# An antibody Fv against a DUF6966 protein

The starting design is an antibody Fv that sits across a glycine-rich loop and nearby helices of its target, a DUF6966 domain-containing protein from Gammaproteobacteria. All structures and binding outcomes here are computed, not measured.

Target: MYENIRVQLTEMISLLEDEKSDWWVKHFKRALSAFDSNEFLNCANIIMAGSGGIGSLNDLVLGQSTNAKGEFCWKANADELNQKYKHLLGELYAFSKSVQKGS

Starting design: VH: QVQLVQSGAEVKKPGSSVKVSCKASGGTLNDYDVHWVRQAPGQGLEYLGYINIEFDIENYNEKFKGRVTITADKSTSTAYMELSSLRSEDTAVYYCARDGPRGRGSGAYYWGQGTMVTVSS VL: DVVMTQSPLSLPVTLGQPASISCRSSQSLVFDDGIVNLYWFQQRPGQSPRRLIYKGSERDSGVPDRFSGSGSGTDFTLKISRVEAEDVGVYYCMQDLENPYTFGQGTKLEIK

Predicted complex (target, then binder):
């Protein structure tokens, strides 16, 4: 009954890979590995361990770049990237809370 | 500029409850962690918990053993902290705080003015 | 809980002189990604706390450059290079690595 969660985990990983968020890619790959082993509580705990605190998933912003002068700028699709990120994160958090409550 | 405005001071009897509100002006609470911190007279800061309104995630300091409930109203961009079974040692100023700009940490950056709660026997 | 221990608890300083405040944690505040989960706050008399430093060493916008944070692991320091009258207040360190988040006891800075 968690088929959509696996899809959302793989989409999150792909999004973070494209954005070169290497530490969080590893984090969600650990969560996906637990999911694929039917360790749903462990998967949930891994996901939730990323919430809250400085540098957390709640603090992460995608679409950052630099212009030709080496100055910070936003990618043209930054709003789209962050909307997708927030949607995936929200779904994964809802799954995780549901599993943790059931244990 | 974001400002957090809290509800006014309260005097309560032991065993009762208090609910403190925290509303943003010049911004929103809806996309950020909102923290609750208290400070007894002449004492240091003590963390109570947080809520992320967008994701409906809350976390509590276990010291308060479910006496603290943190909620929010998305439509009014207002967070609430309720403390039940009040004791005299709950007399304190209660602060709300919101995270700053993303990427600069999720630690309490914008602070409300504080709400004095006095629990008198 | 992560215990945060500040020293000194009271710090009288001559105007224009440096001040140094120590914060020690019961466990490392450096997360696996290298991010330091430590903050410094200033609370002036009668006011709400104000965040000065995040990530152990990063000054927030509008914080004078006479404030600096340093340290790693379990030992952290807030320095004020030249104390001004407006710096009077209580300084707190805070960690947000582990729930519940915790503060140090505070260091009261006073002008002699």
């Amino acid at each position: 009954m968690y088929e959509n969660i696996r899809v959302q985990l793989t989409e999150m990983i792909s999004l973070l890979e494209d954005e070169k968020s290497d530490w969080w890619v590893k984090h969600f790959k650990r969560a996906l590995s637990a999911f694929d082993s039917n360790e749903f509580l462990n998967c949930a705990n891994i996901i939730m361990a990323g919430s809250g605190g400085i540098g957390s998933l709640n603090d992460l912003v995608l679409g950052q770049s630099t212009n030709a002068k080496g100055e910070f700028c936003w990618k043209a699709n930054a709003d789209e990237l962050n909307q997708k990120y927030k949607h995936l994160l929200g779904e994964l958090y809802a799954f995780s809370k549901s599993v943790q409550k059931g244990s | 500029q974001v400002q957090l405005v809290q509800s006014g001071a309260e005097v309560k009897k032991p065993g009762s409850s208090v609910k403190v509100s925290c509303k943003a002006s010049g911004g929103t609470l809806n996309d950020y962690d909102v923290h609750w911190v208290r400070q007894a007279p002449g004492q240091g800061l003590e963390y109570l918990g947080y809520i992320n309104i967008e994701f409906d995630i809350e976390n509590y300091n276990e010291k308060f053993k479910g006496r603290v409930t943190i909620t929010a109203d998305k439509s009014t961009s207002t967070a609430y902290m309720e403390l039940s079974s009040l004791r005299s040692e709950d007399t304190a100023v209660y602060y709300c705080a919101r995270d700053g700009p993303r990427g600069r940490g999720s630690g309490a950056y914008y602070w409300g003015q504080g709400t004095m709660v006095t629990v008198s026997s | 809980d992560v215990v945060m221990t500040q020293s000194p608890l009271s710090l009288p300083v001559t105007l224009g002189q440096p001040a140094s405040i120590s914060c020690r944690s019961s466990q490392s505040l450096v997360f696996d990604d290298g991010i330091v989960n430590l903050y410094w706050f200033q609370q002036r008399p009668g006011q709400s706390p104000r965040r000065l430093i995040y990530k152990g060493s990063e000054r927030d916008s509008g914080v004078p450059d006479r404030f600096s944070g340093s340290g790693s692991g379990t030992d952290f320091t807030l320095k004020i290079s030249r104390v001004e009258a407006e710096d009077v207040g209580v300084y707190y360190c805070m960690q947000d690595l582990e729930n519940p988040y915790t503060f140090g006891q505070g260091t009261k800075l006073e002008i002699k």

Numbering is sequential along each chain. Binder residues carry VH or VL; residues without a prefix belong to the target.

The light chain surrounds I54 in the target loop and lays CDR-L1 against W23. In CDR-H2, VH F55 and VH I57 cover a helical surface around Y93, while VH D56 forms a salt bridge with K97. Each variant is made from, and compared with, the best design so far, called the reference.

## 1. VH I57P and VL N37E

VH I57 rests against M48, Y93 and K97, and VL N37 in CDR-L1 lies against I54. Introducing proline and glutamate brings a large predicted loss.

No reliable binding arrangement emerges. Proline may distort CDR-H2, and glutamate may place a charge beside a hydrophobic side chain.

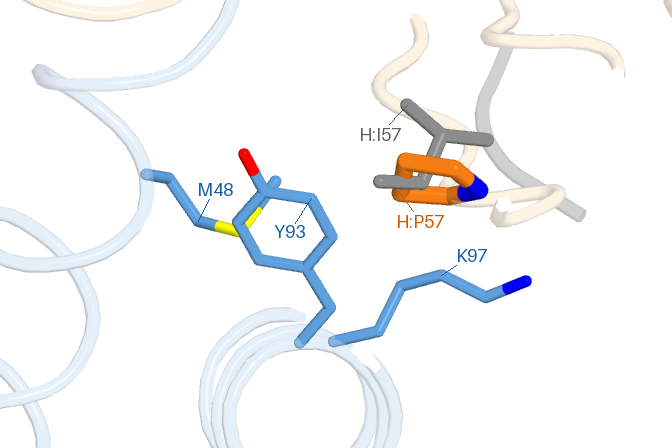
VH I57P near M48, Y93 and K97, with the old side chain gray, the new one orange and target residues blue. Here and below, any dashes link polar atoms that lie close in one sampled model; the text counts only contacts that most of the models share.

## 2. VH G103Y, VH G105I and VL N37F

In CDR-H3, the VH G103 backbone hydrogen-bonds to D59, and VH G105 grazes I54, which VL N37 also contacts. Enlarging all three is strongly disfavored by the calculation.

The Fv cannot be placed with confidence. Crowding around I54 is one possible cause.

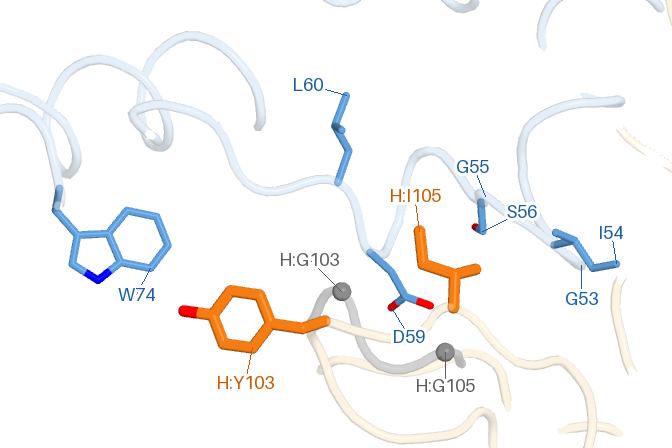
VH G103Y and VH G105I near target residues including I54 and D59.

## 3. VH E54F, VL D32Y and VL N37I

VH E54 in CDR-H2 scarcely reaches K86, VL D32 in CDR-L1 lies against W23, and VL N37 meets I54. Predicted affinity increases greatly, and this variant becomes the reference.

VL Y32 packs against W23, W24 and G55, hydrogen-bonding to W24 and the G55 backbone. VH F54 and VH F55 now rest on K86, and VH E58 pairs with K97. VL I37 keeps the I54 contact, though VL D96 loses its hydrogen bond to the I54 backbone. Aromatic rings plausibly suit tryptophans and the hydrocarbon stem of lysine better than carboxylates do, but no single mutation can be credited.

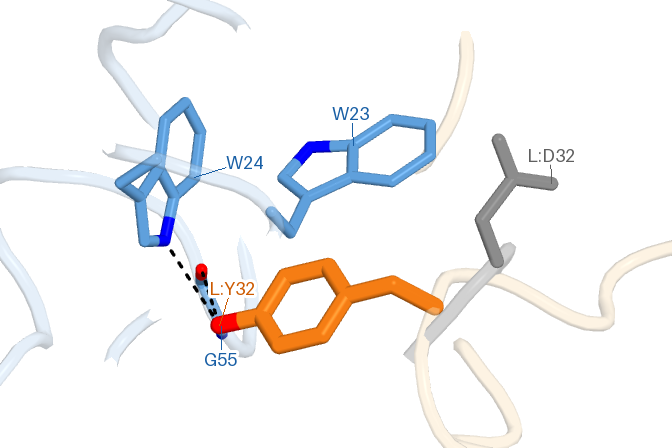
VL D32Y beside W23, W24 and G55, with the old binder overlaid on the new pose.

## 4. VH D31E, VH D33H, VH Y50Q and VL I37F

In CDR-H1, VH D31 forms a salt bridge with K86 and VH D33 hydrogen-bonds to N58. VH Y50 in CDR-H2 hydrogen-bonds to S51, and VL I37 contacts I54. Predicted binding is sharply reduced.

The modelled complex is uncertain. The polar contacts may depend on side-chain length and shape, and phenylalanine at VL 37, also present in variant 2, may be too bulky.

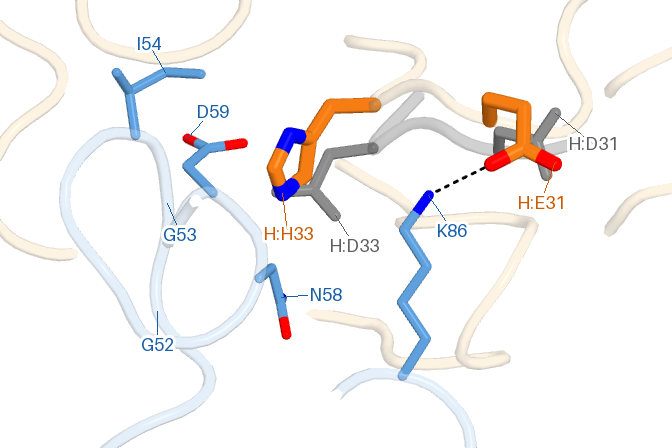
VH D33H and VH D31E near target residues including N58 and K86.

## 5. VH D56E, VH E58D, VL F31D and VL D96S

Both CDR-H2 acids form salt bridges with K97. VL F31 rests on W23, and VL D96 in CDR-L3 on G53. The result is a large predicted loss.

Both salt bridges disappear, although VH E56 keeps a backbone hydrogen bond to K97. VL D31 leaves W23, VL S96 only skims the target loop, and VH G103 loses its bond to the D59 backbone. Keeping a charge apparently does not preserve a salt bridge when the reach changes, and aspartate is probably a poor substitute for a ring beside tryptophan.

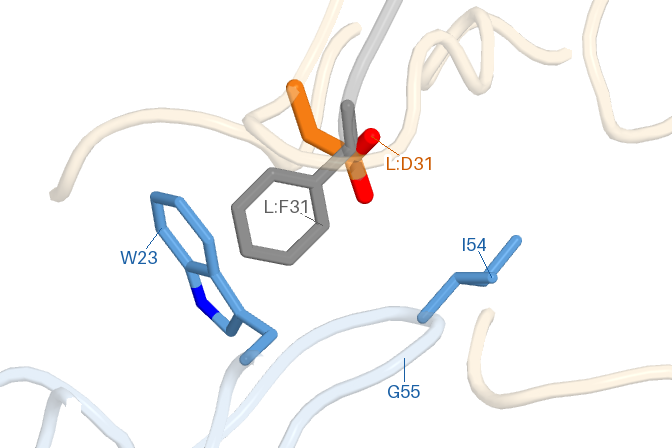
VL F31D with W23, I54 and G55.

## 6. VH N52P, VH R102D and VH R104S

VH N52 and VH R104 lightly touch N58 and D59, respectively. VH R102 in CDR-H3 hydrogen-bonds to the N58 backbone and contacts V61, but lies near the similarly charged K86. The calculation strongly disfavors this combination.

No dependable pose is found. Any relief of charge repulsion may be outweighed by removing the arginine's contacts or constraining CDR-H2 with proline.

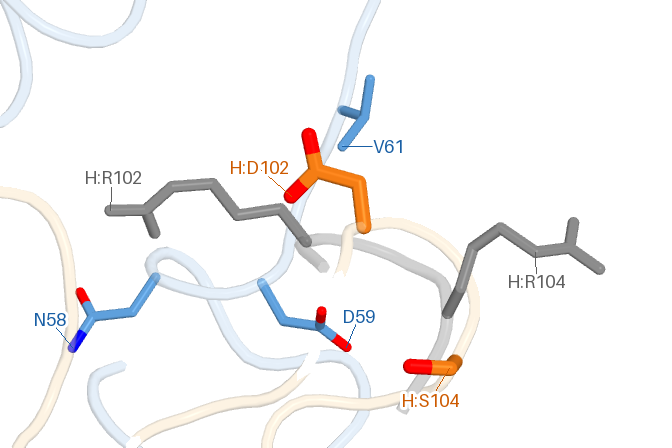
VH R102D and VH R104S near N58, D59 and V61, with the variant overlaid on the earlier pose.

## 7. VH F54E, VL I35Q and VL D96S

VH F54 lies against K86, VL I35 brushes I54, and VL D96 contacts G53. Predicted affinity decreases markedly.

VH E54 hardly reaches K86, and both VH F55 packing and the VH D31 salt bridge there are lost. VL Q35 has no lasting contact, VL S96 grazes the loop, and VL F31 shifts from W23 to G55. This suggests that a ring at VH 54 serves K86 better than an opposite charge does, though the other mutations may contribute.

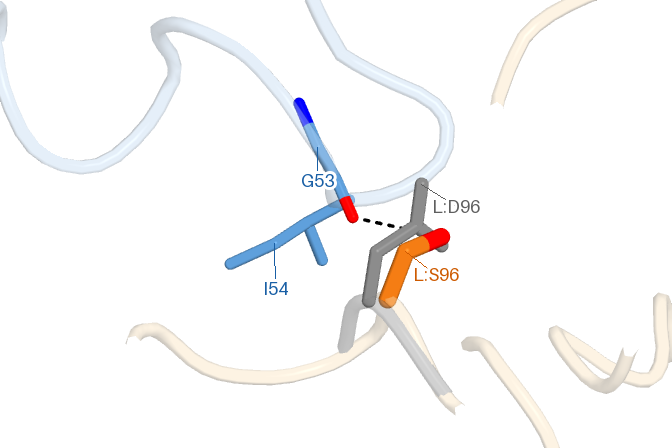
VL D96S beside G53 and I54.

## 8. VH F54E, VH I57V, VH S106V and VL F31D

VH F54 contacts K86, VH I57 covers M48, Y93 and K97, and VL F31 meets W23. VH S106 in CDR-H3 skims G53, I54 and D59. Predicted binding is greatly reduced.

The binder's placement is unresolved. Exchanging rings for acids on both chains probably removes important packing.

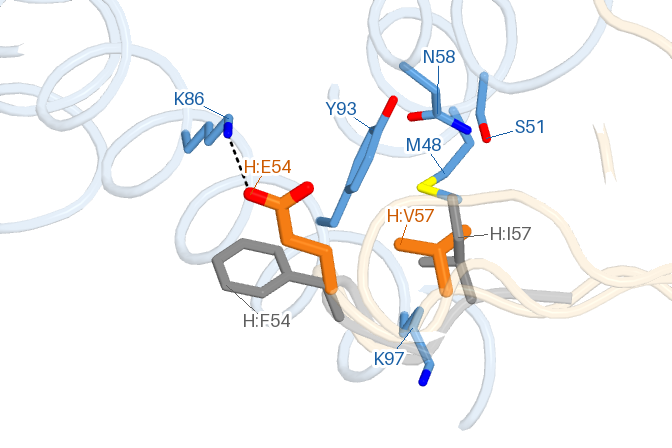
VH I57V and VH F54E near target residues including M48, K86 and Y93.

## 9. VH D56N, VH S106L and VL Y32D

VH D56 pairs with K97, VH S106 borders the target loop, and VL Y32 engages W23, W24 and G55. Together the mutations give a large predicted loss.

There is no trustworthy pose to inspect. Asparagine cannot form a salt bridge, aspartate lacks tyrosine's broad surface, and leucine may crowd the loop; any of these could matter.

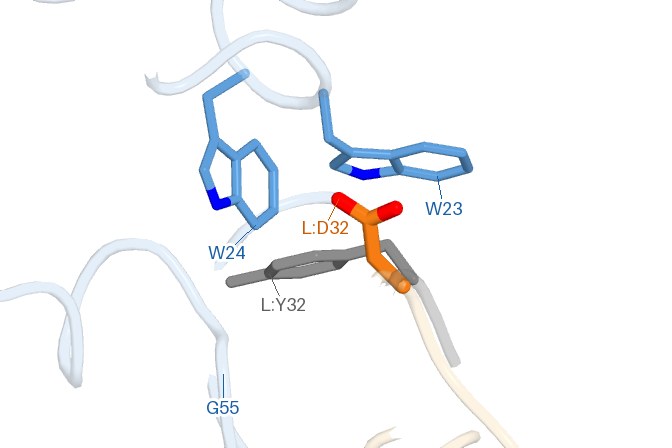
VL Y32D near W23, W24 and G55, with the variant overlaid on the earlier pose.

## 10. VL Y32T and VL Y101Q

VL Y32 packs and hydrogen-bonds at the tryptophan pair, while VL Y101 in CDR-L3 just reaches S51, G52 and G53. Predicted affinity decreases.

VL T32 retains only W23, VL Q101 makes no persistent contact, and the VH E58 salt bridge to K97 is lost. Threonine has a hydroxyl but is likely too short to reach tyrosine's partners.

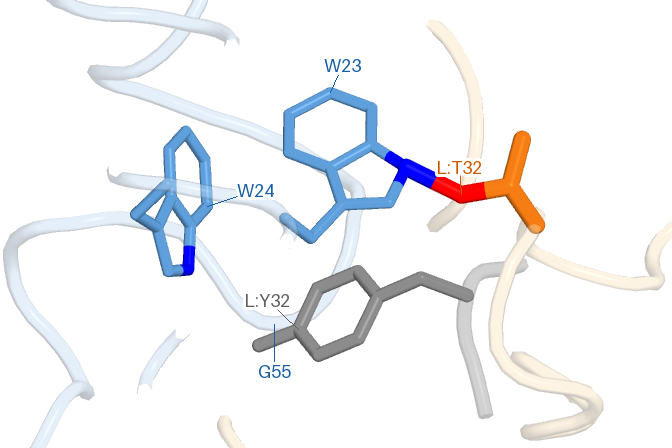
VL Y32T with W23, W24 and G55.

## 11. VH I57V, VL I37T, VL D96S and VL Y101F

VH I57 contacts M48, Y93 and K97. At the target loop, VL I37 meets I54, VL D96 meets G53, and VL Y101 makes only glancing contact. Predicted binding is improved, and all four mutations enter the reference.

VL F101 packs against G52 and G53, VH Y50 adds packing on S51 and a hydrogen bond to its backbone, and VH S106 settles against I54. VH V57 keeps M48 and Y93, while VL T37 and VL S96 touch the loop lightly. A closer fit along the loop may outweigh losing the VH D31 salt bridge and the VH G103 bond to the D59 backbone.

VH I57V and VL D96S also occur in disfavored variants, so a combination's outcome cannot be assigned to each member.

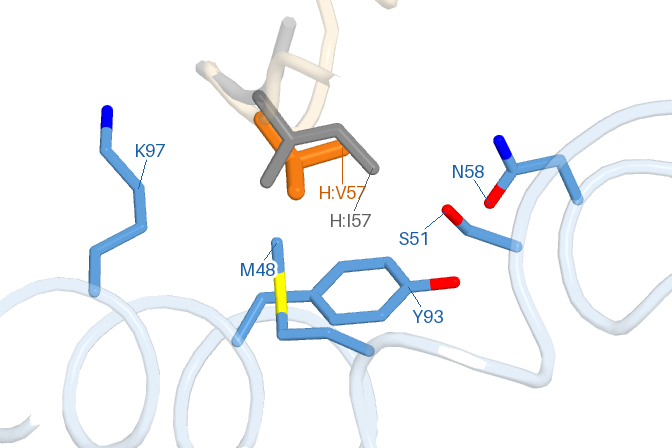
VH I57V near target residues including M48, Y93 and K97.

## 12. VH V57I and VH G103K

VH V57 rests on M48 and Y93, and VH G103 now only brushes D59. The pair is favored by the calculation and carried into the reference.

VH I57 has the same packing partners as valine, and VH K103 holds no stable target contact. Elsewhere, VH Y50 gains a hydrogen bond to the G52 backbone, and framework residue VL Y54 packs against I54. A subtle repositioning is possible, but contacts at the mutated sites do not explain the gain.

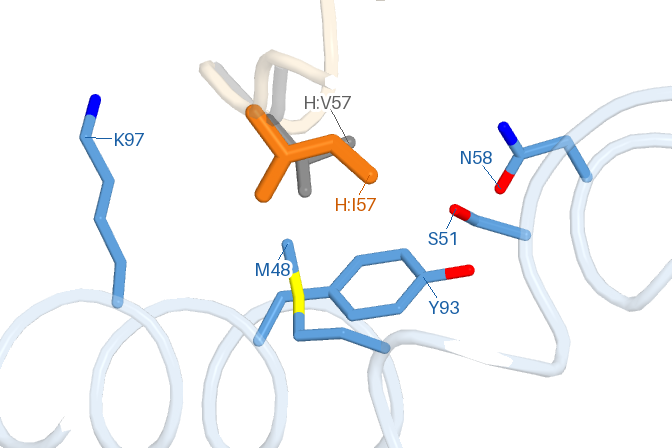
VH V57I near target residues including M48 and Y93.

## 13. VH Y50D, VH F55Q, VL I35L and VL Y39R

VH Y50 packs and hydrogen-bonds at S51 and G52, as VL Y39 does at I54. VH F55 spans N58, K86, L89, G90 and Y93, while VL I35 grazes I54 and G55. Predicted affinity decreases steeply.

No well-defined complex results, plausibly because central aromatic residues are removed from both the loop and the helical surface.

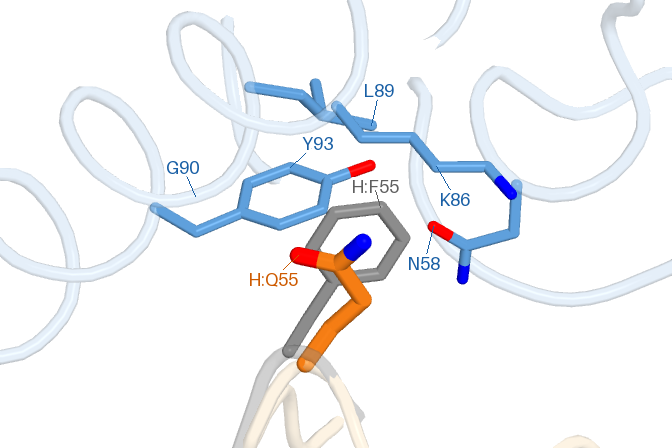
VH F55Q with N58, K86, L89, G90 and Y93.

## 14. VH F55T, VH I57W, VH G105N and VL Y54Q

VH F55 and VH I57 cover the surface around Y93. VL Y54 rests on I54, which VH G105 lightly touches. This variant is strongly disfavored by the calculation.

The Fv adopts a different pose. VH T55 contacts N82 and makes a backbone hydrogen bond to K86, while VH W57 takes over N58, K86 and L89. Neither VH N105 nor VL Q54 keeps a steady contact. Shifting bulk from VH 55 to VH 57 may spoil the original fit.

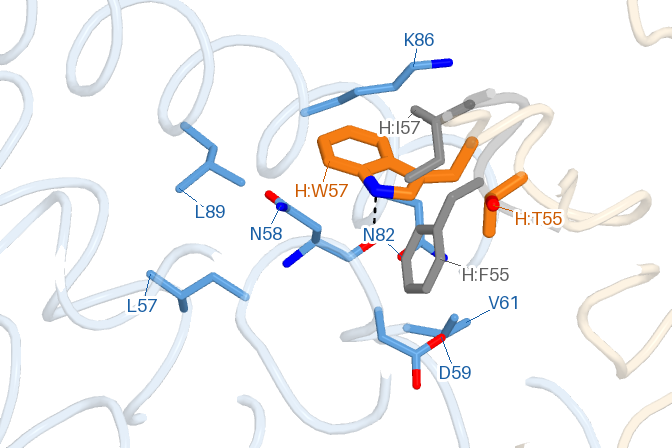
VH I57W and VH F55T near N58, N82, K86 and L89, with the old binder overlaid on the new pose.

## 15. VH E58D, VH S106N, VL Y32I and VL Y39A

VH E58 pairs with K97, and VH S106 contacts I54 and hydrogen-bonds to D59. VL Y32 engages the tryptophans and G55, and VL Y39 holds I54. A large predicted loss follows.

VH D58, VH N106 and VL A39 all disengage. VL I32 still meets both tryptophans, but without hydrogen bonds. VH Y50 also loses its bonds to the loop backbone, and VL F31 leaves W23, suggesting that these contacts support one another.

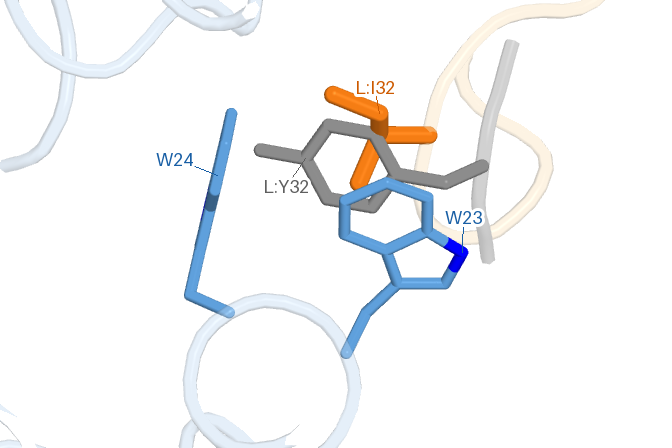
VL Y32I beside W23 and W24, with the old binder overlaid on the new pose.

## What the target wants from a binder

Variant 12 is the overall best, with predicted binding greatly improved over the start. It carries VH E54F, VH G103K, VL D32Y, VL N37T, VL D96S and VL Y101F.

Final design: VH: QVQLVQSGAEVKKPGSSVKVSCKASGGTLNDYDVHWVRQAPGQGLEYLGYINIFFDIENYNEKFKGRVTITADKSTSTAYMELSSLRSEDTAVYYCARDGPRKRGSGAYYWGQGTMVTVSS VL: DVVMTQSPLSLPVTLGQPASISCRSSQSLVFYDGIVTLYWFQQRPGQSPRRLIYKGSERDSGVPDRFSGSGSGTDFTLKISRVEAEDVGVYYCMQSLENPFTFGQGTKLEIK

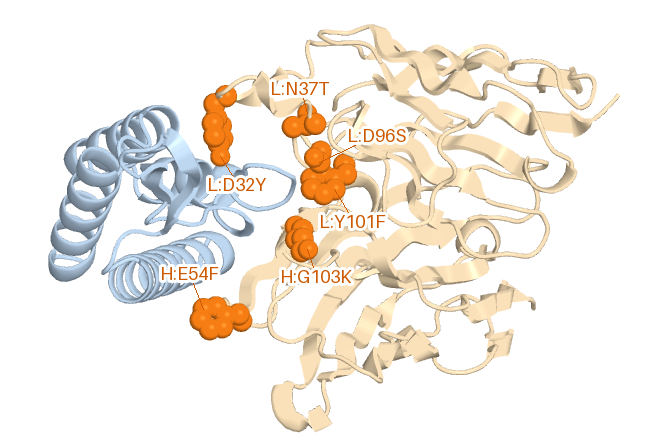
The final complex, with the target pale blue, the binder pale orange and side chains that differ from the start as orange spheres.

On the helical surface, the predictions favor phenylalanines at VH 54 and VH 55, with a branched aliphatic residue at VH 57 against M48 and Y93. Acids of suitable length complete this region: VH D56 and VH E58 for K97, and VH D33 for N58.

At W23 and W24, they favor the rings of VL F31 and VL Y32, the latter also supplying hydrogen bonds. Along the glycine-rich loop, VH Y50 and VL Y39 combine packing with bonds to the target backbone, supported by VL F101, VL Y54 and the small VH S106.

The calculation disfavors combinations that replace these rings with small or charged residues, put proline in CDR-H2, alter the acids facing K97, or add bulk around I54. Since every variant changes several residues, these individual preferences remain inferences.